A protein surface that combines hydrophobic helix faces with exposed strand edges poses two chemical problems at once. A binder has to cover the nonpolar side chains with others of matching shape, and it has to supply hydrogen-bond partners for the backbone groups it takes out of water. The site considered here, on phosphoenolpyruvate synthase, was of this kind. All structures and changes in binding described below were predicted by computation, and none was measured.

The target sequence was: MSESFRDCFALECEAVKRVRNDMGLTNVEIMVPFVRTVAQAKAVVEELERQGLKRGENGLKLIMMCEIPSNALLAEQFLEYFDGFSIGSNDMTQLALGLDRDSGVVSELFDERNDAVKALLSMAIRAAKKQGKYVGICGQGPSDHEDFAAWLMEEGIDSLSLNPDTVVQTWLGLAELNK

The starting design, a 65-residue minibinder, was: RIERIAEVFEAAARLIEEATGEEVLVSEQEVIDLRRGRIEVEVIARRVNPSDPALEISAREPIRN

The predicted pose of the binder on its target:
Amino acid sequence: MSESFRDCFALECEAVKRVRNDMGLTNVEIMVPFVRTVAQAKAVVEELERQGLKRGENGLKLIMMCEIPSNALLAEQFLEYFDGFSIGSNDMTQLALGLDRDSGVVSELFDERNDAVKALLSMAIRAAKKQGKYVGICGQGPSDHEDFAAWLMEEGIDSLSLNPDTVVQTWLGLAELNK
Amino acid sequence: RIERIAEVFEAAARLIEEATGEEVLVSEQEVIDLRRGRIEVEVIARRVNPSDPALEISAREPIRN
């Protein structure tokens, strides 16, 4: 673990503690992005505890970004350390399909509705639902594709982060399907 | 109240930027909470660095609250 990482991490932890404890915003949650392995998940949670941020203390929730295929494949193990998932469907798609950033040709293959991506998302959603834990999604896919949002709702997604332009339209579309 | 949360997150972002030299983005988006059947506003502060793990902080408030 690099010295730069420890300094930055400690400062982020102090900012969280100030916001929650000193300013009283106890609905503030921590999200941990790009956790690659279960061992890394354990290490991060243990370091958060050393910094004074214990999961469950004063209502603290720890959410892991589910954005790497390993997160879906080992979802139950990752969820031992977290209160839920926030799915990063853009990164999941990029990594599942082996797409490099900034290639013009590769960008044409980017499709969050690809069956391989859906298989991974289904694994993550089902694992979280089985354990009674939160699973939401952030990213442009549900905003851009109402059929994707509908599919996520059928799988049991708990929340959809959307562009403000599309929220009402998506809500109305989902209400029709959820009859 | 969401404006106050955004102000607090902007202050936290500035502190982190000064200490790390890395840019921190504060953003807002709307969330459909399907379990509760309501729309919320979410404020997120995160580093714009694609490298090694960092923390993101977030808070959600119901729009009709």

The binder's helix lay against target residues from Cys8 to Val28. Its first strand and the following loop formed backbone hydrogen bonds with target Asp158, Leu160 and Leu162, while its third strand paired with target Glu29 and Met31. Each variant was made from the best design so far and compared with it.

The first variant, Thr20 to Ser with Glu56 to Val, left predicted binding about the same and was not kept. In the third strand, Val56 preserved the backbone bond to target Met31 and added packing on target Pro33. In the helix, Ser20 largely withdrew from target Cys8, so a gain and a loss may have cancelled.

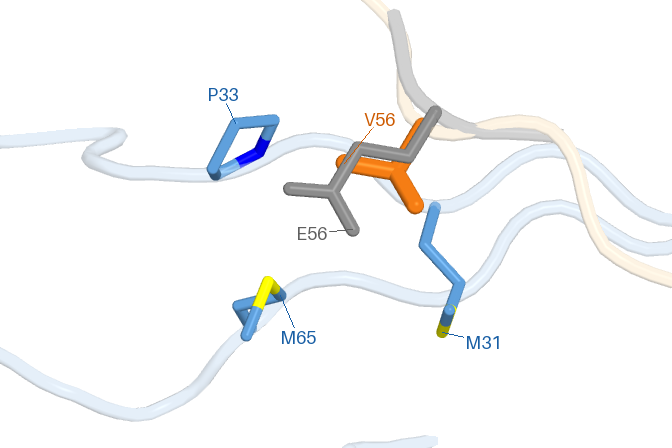
Glu56 to Val is shown near target Met31, Pro33 and Met65, with the old side chain gray, the new one orange and target residues blue. Each close-up shows one of several predicted models, with close polar atoms joined by dashes; the discussion ignores those that don't recur across predictions.

Ile32 to Ser with Pro53 to His gave a far poorer predicted binder, which could not be placed reliably on the target. Ile32, in the first strand, had rested against target Leu162, Val167, Thr170 and Trp171, whereas the loop residue Pro53 only grazed target Phe5. Losing the isoleucine's hydrophobic bulk was the likelier cause, although the changes were not separated.

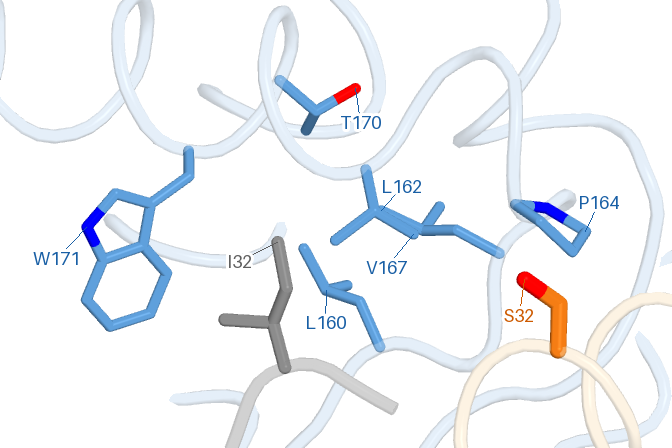
Ile32 to Ser is laid onto the earlier pose, near target Leu162, Val167, Thr170 and Trp171.

For Leu15 to Phe with Ile39 to Arg, the predicted effect was positive, and both were carried forward. Phe15 reached from the helix to target Ala15, where leucine had made no lasting contact, while Arg39 in the second strand gave up most of the packing on target Val167. A salt bridge also appeared between binder Asp52 and target Arg36. Neither change could be credited alone.

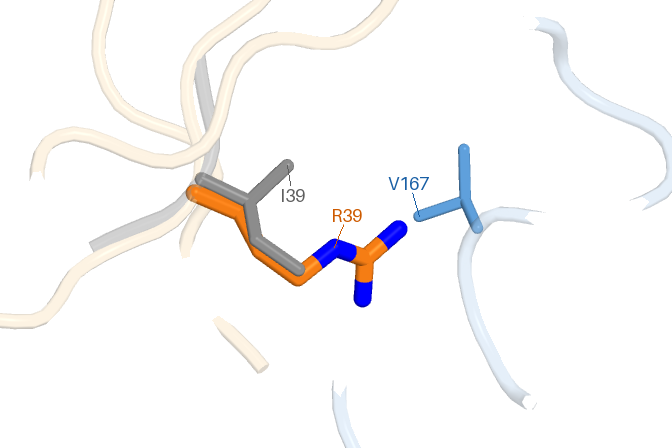
Ile39 to Arg is shown beside target Val167.

Glu56 to Ile produced a better predicted binder and was retained. Isoleucine kept the backbone bond to target Met31 and the packing on target Met31 and Pro33, and it extended to target Met65. Since valine had brought no gain in its paired variant, the extra reach may have mattered more than removing the charge.

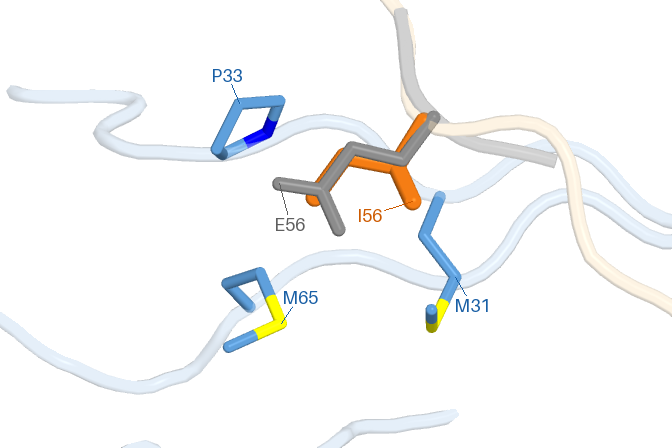
Glu56 to Ile is shown with target Met31, Pro33 and Met65.

Arg35 to Gln with Glu61 to Thr had a neutral predicted effect and was set aside. Gln35, in a loop, replaced packing on target Asp158 with a hydrogen bond, while Thr61 lost a hydrogen bond from the third strand to target Asn27. One polar contact may have compensated for the other.

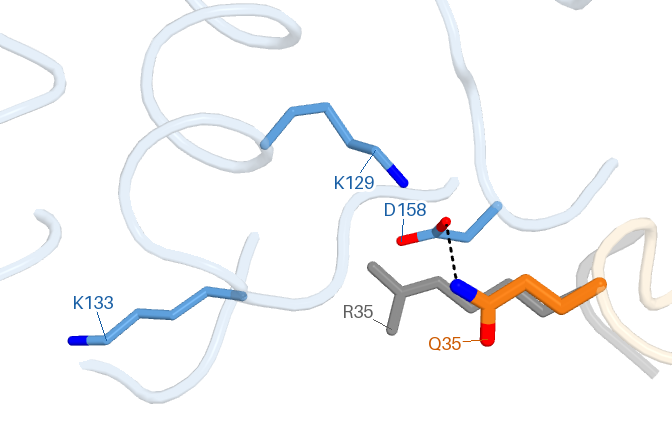
Arg35 to Gln is shown near target Lys129, Lys133 and Asp158.

With Ala54 to Ser and Ile57 to Met, the design became a better predicted binder, and both changes stayed. Loop position 54 remained at the margin of the interface. In the third strand, Ile57 had packed on target Val16, whereas the longer, more flexible methionine also met target Val19 and Val28. Fuller coverage of this nonpolar patch was a plausible explanation, though Met57 was not tested alone.

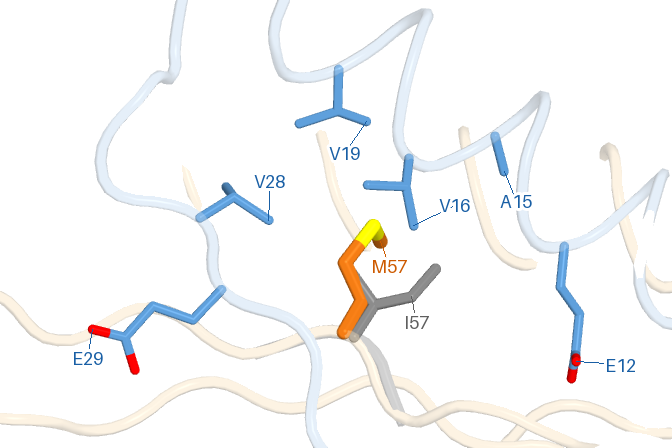
Ile57 to Met is shown among target residues including Val16, Val19 and Val28.

Phe15 to Arg made no appreciable difference to predicted binding, so phenylalanine remained. The ring had by then settled on target Leu11; arginine instead lay against target Arg18, bringing like charges together, and neighbouring helix contacts were lost. The contacts did not explain why this was tolerated.

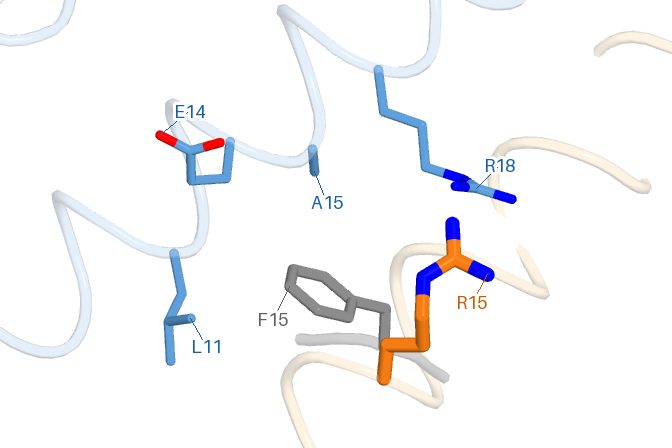
Phe15 to Arg is shown with target Leu11, Glu14, Ala15 and Arg18.

The predicted effect of Phe9 to Tyr with Leu34 to Ile was negative, and the pair was dropped. Tyr9 in the helix still packed on target Val28. Ile34 kept the loop's backbone bond to target Asp158 and its packing around target Met153, Ile157 and Leu160, adding target Ser159. With the contacts so similar, the cause was unclear, though a hydroxyl in nonpolar surroundings or branching nearer the backbone could each have carried a cost.

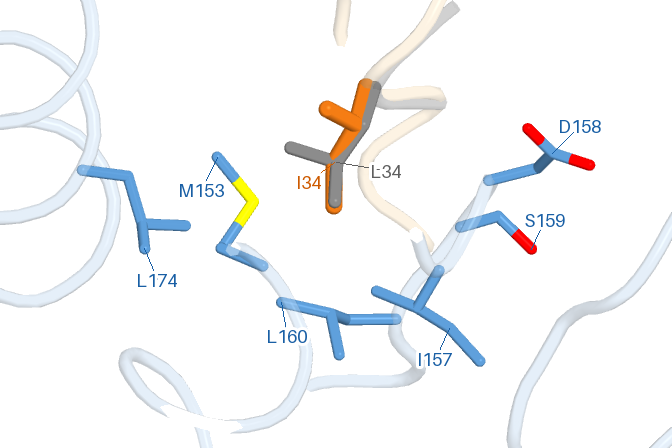
Leu34 to Ile is shown near target Met153, Ile157, Asp158, Ser159 and Leu160.

Arg35 to His with Gly37 to Ser yielded a far poorer predicted binder, with no dependable bound arrangement. Arg35 had been forming a salt bridge with target Asp158, yet glutamine had been tolerated there. Gly37, in the second strand, had no persistent target contact, but it may have allowed a backbone conformation that serine disfavors. Either change could have been responsible.

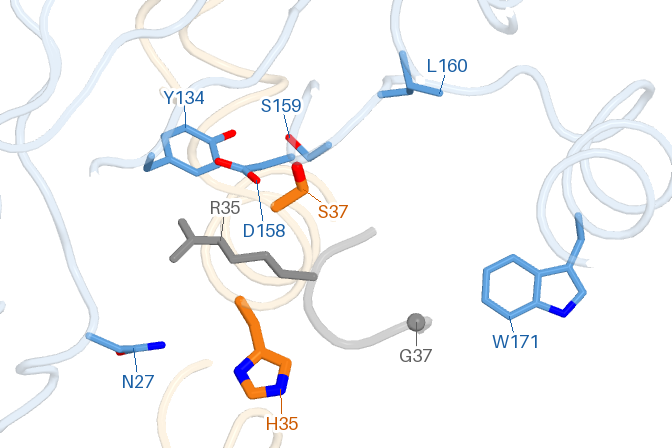
Arg35 to His and Gly37 to Ser are laid onto the earlier pose, near target residues including Asp158, Ser159 and Trp171.

Two loop changes, Ser51 to Glu and Pro53 to Leu, had a positive predicted effect and were adopted. Ser51 had only brushed target Phe5, and Glu51 found no regular partner. Pro53 had packed on target Phe5 and Phe9, while Leu53 lay on target Phe9 and Val44. Leucine perhaps fitted this hydrophobic patch more closely, although a contribution from Glu51 could not be excluded.

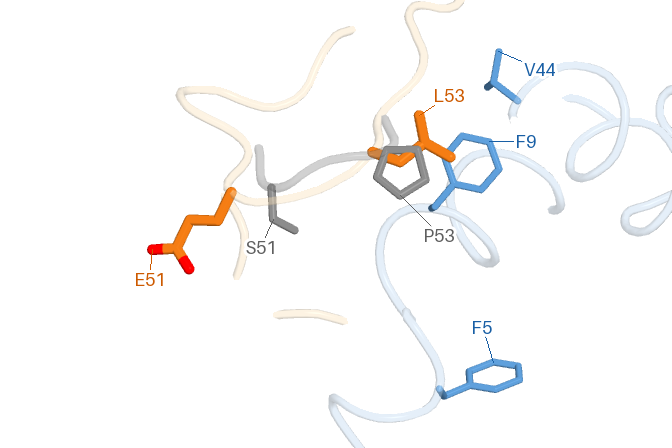
Pro53 to Leu and Ser51 to Glu are shown with target Phe5, Phe9 and Val44.

Predicted binding was essentially unchanged by Val8 to Ala, and the best design so far stood. The smaller helix residue kept contact with target Val19 and Met23 but lost target Leu25. Binder Ile5 picked up that leucine, which may have made up the difference.

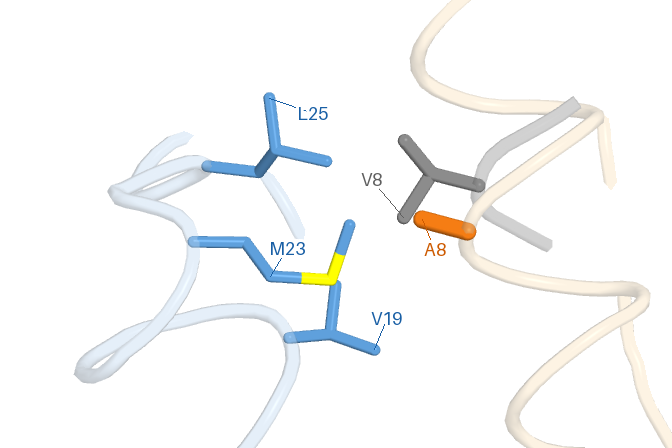
Val8 to Ala is shown facing target Val19, Met23 and Leu25.

Val41 to Ser with Asn49 to Lys had a strongly negative predicted effect, leaving the binder's position on the target uncertain. Neither Val41 in the second strand nor Asn49 in the following loop had consistently touched the target, so lost contacts offered no explanation. The changes may instead have disturbed the binder's own fold.

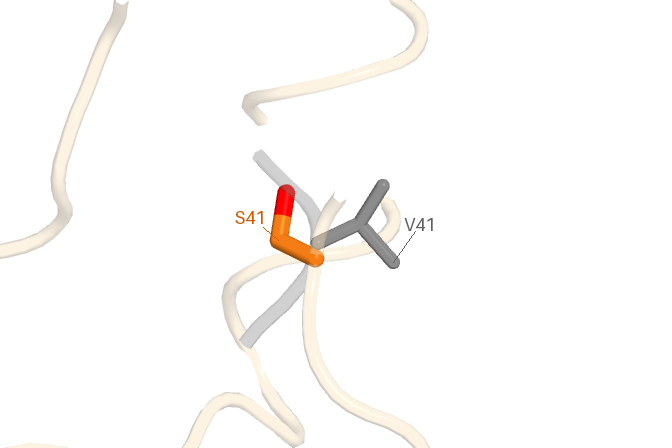
Val41 to Ser is shown with no target residue close enough to be drawn.

A variant combining Arg1 to Ser, Val8 to Ala, Thr20 to Ser and Ile44 to Thr was a better predicted binder, and all four changes were kept. The terminal Ser1 stayed clear of the target, and Thr44 in the second strand, like isoleucine, only skimmed target Met31. Ala8 released target Leu25, and Ser20 drew back from target Cys8 and Leu11. However, binder Arg4 and Ile5 gained packing on target Leu25, and Arg4 hydrogen-bonded to the backbone of target Met23. Smaller side chains may have let the helix settle differently, but no single change could be credited.

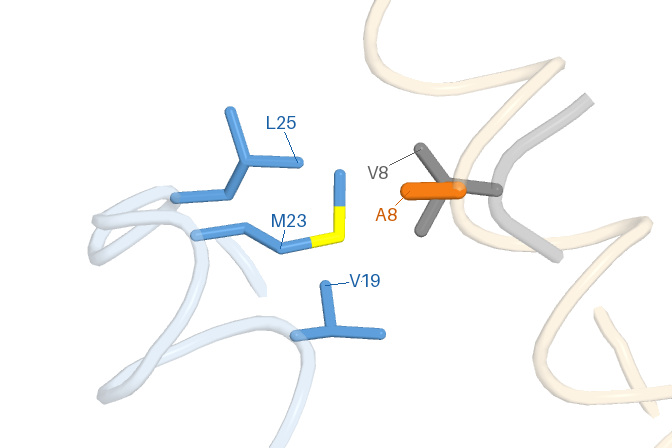
Val8 to Ala is shown in this variant with target Val19, Met23 and Leu25.

Arg4 to Lys with Glu42 to Asp was neither a better nor a poorer predicted binder and was not adopted. Lys4 lost the hydrogen bond to target Met23 and most of the contact with target Leu25, while Asp42 in the second strand lost a marginal contact with target Ser161. This suggested that Arg4's new contacts did not by themselves account for the preceding gain.

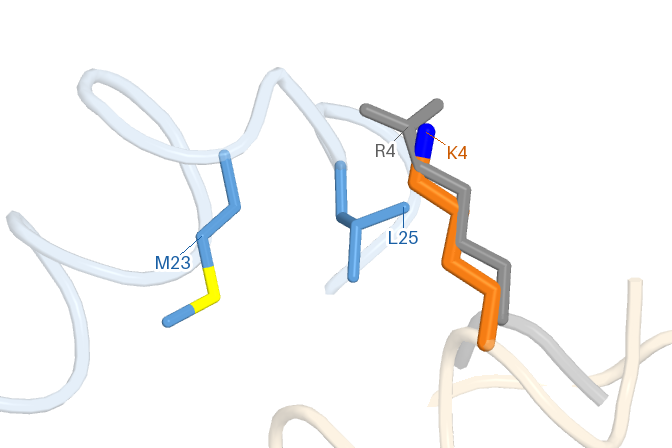
Arg4 to Lys is shown beside target Met23 and Leu25.

For Glu51 to Arg, the predicted effect was neutral, and glutamate stayed. Neither side chain engaged the target from this loop position, which probably explained why the charge could be reversed.

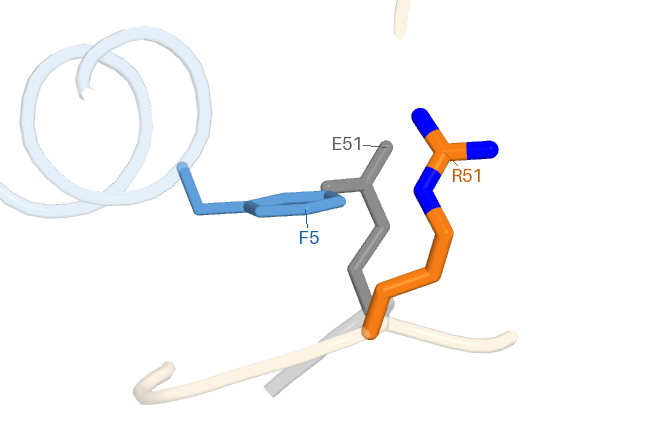
Glu51 to Arg is shown near target Phe5.

Arg38 to His left predicted binding much as it was and was not carried forward. Arginine at this second-strand position had no stable partner on the target, and histidine only grazed target Trp171, apparently too lightly to matter.

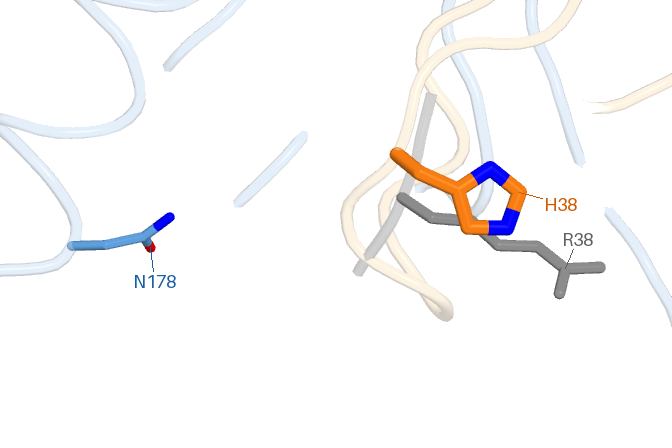
Arg38 to His is shown near target Asn178.

The best design overall was therefore the variant that introduced Ser1, Ala8, Ser20 and Thr44, having inherited Phe15, Arg39, Glu51, Leu53, Ser54, Ile56 and Met57. It was a far better predicted binder than the starting design, and its interface was modelled with confidence.

Its sequence was: SIERIAEAFEAAARFIEEASGEEVLVSEQEVIDLRRGRREVEVTARRVNPEDLSLIMSAREPIRN

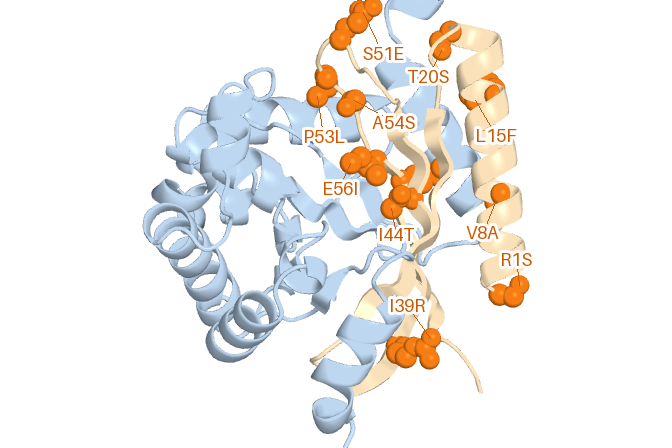
The whole complex is shown with the target pale blue, the binder pale orange and the side chains that differ from the start as orange spheres.

Taken together, the predictions favored a binder that paired with both target strand edges, through the backbone of binder positions 30, 32 and 34 on one side and 56 and 58 on the other. Around those bonds they favored sizeable hydrophobic side chains: Ile32 against target Leu162, Leu34 against target Met153 and Ile157, Leu53 and Leu55 against target Phe9, Ile56 over target Met31 and Pro33, and Met57 across target Val16, Val19 and Val28. Of these, only Ile56 was supported by an isolated change. The binder's helix supplied further nonpolar cover through Phe9 and Ile16, accommodated small residues at 8 and 20, and accepted either phenylalanine or arginine at 15.

The predictions disfavored the paired changes that put serine at 32 with histidine at 53, or tyrosine at 9 with isoleucine at 34. They also argued against replacing Arg35 and Gly37 together, or Val41 and Asn49 together, since even residues with little target contact may have held the binding surface in shape.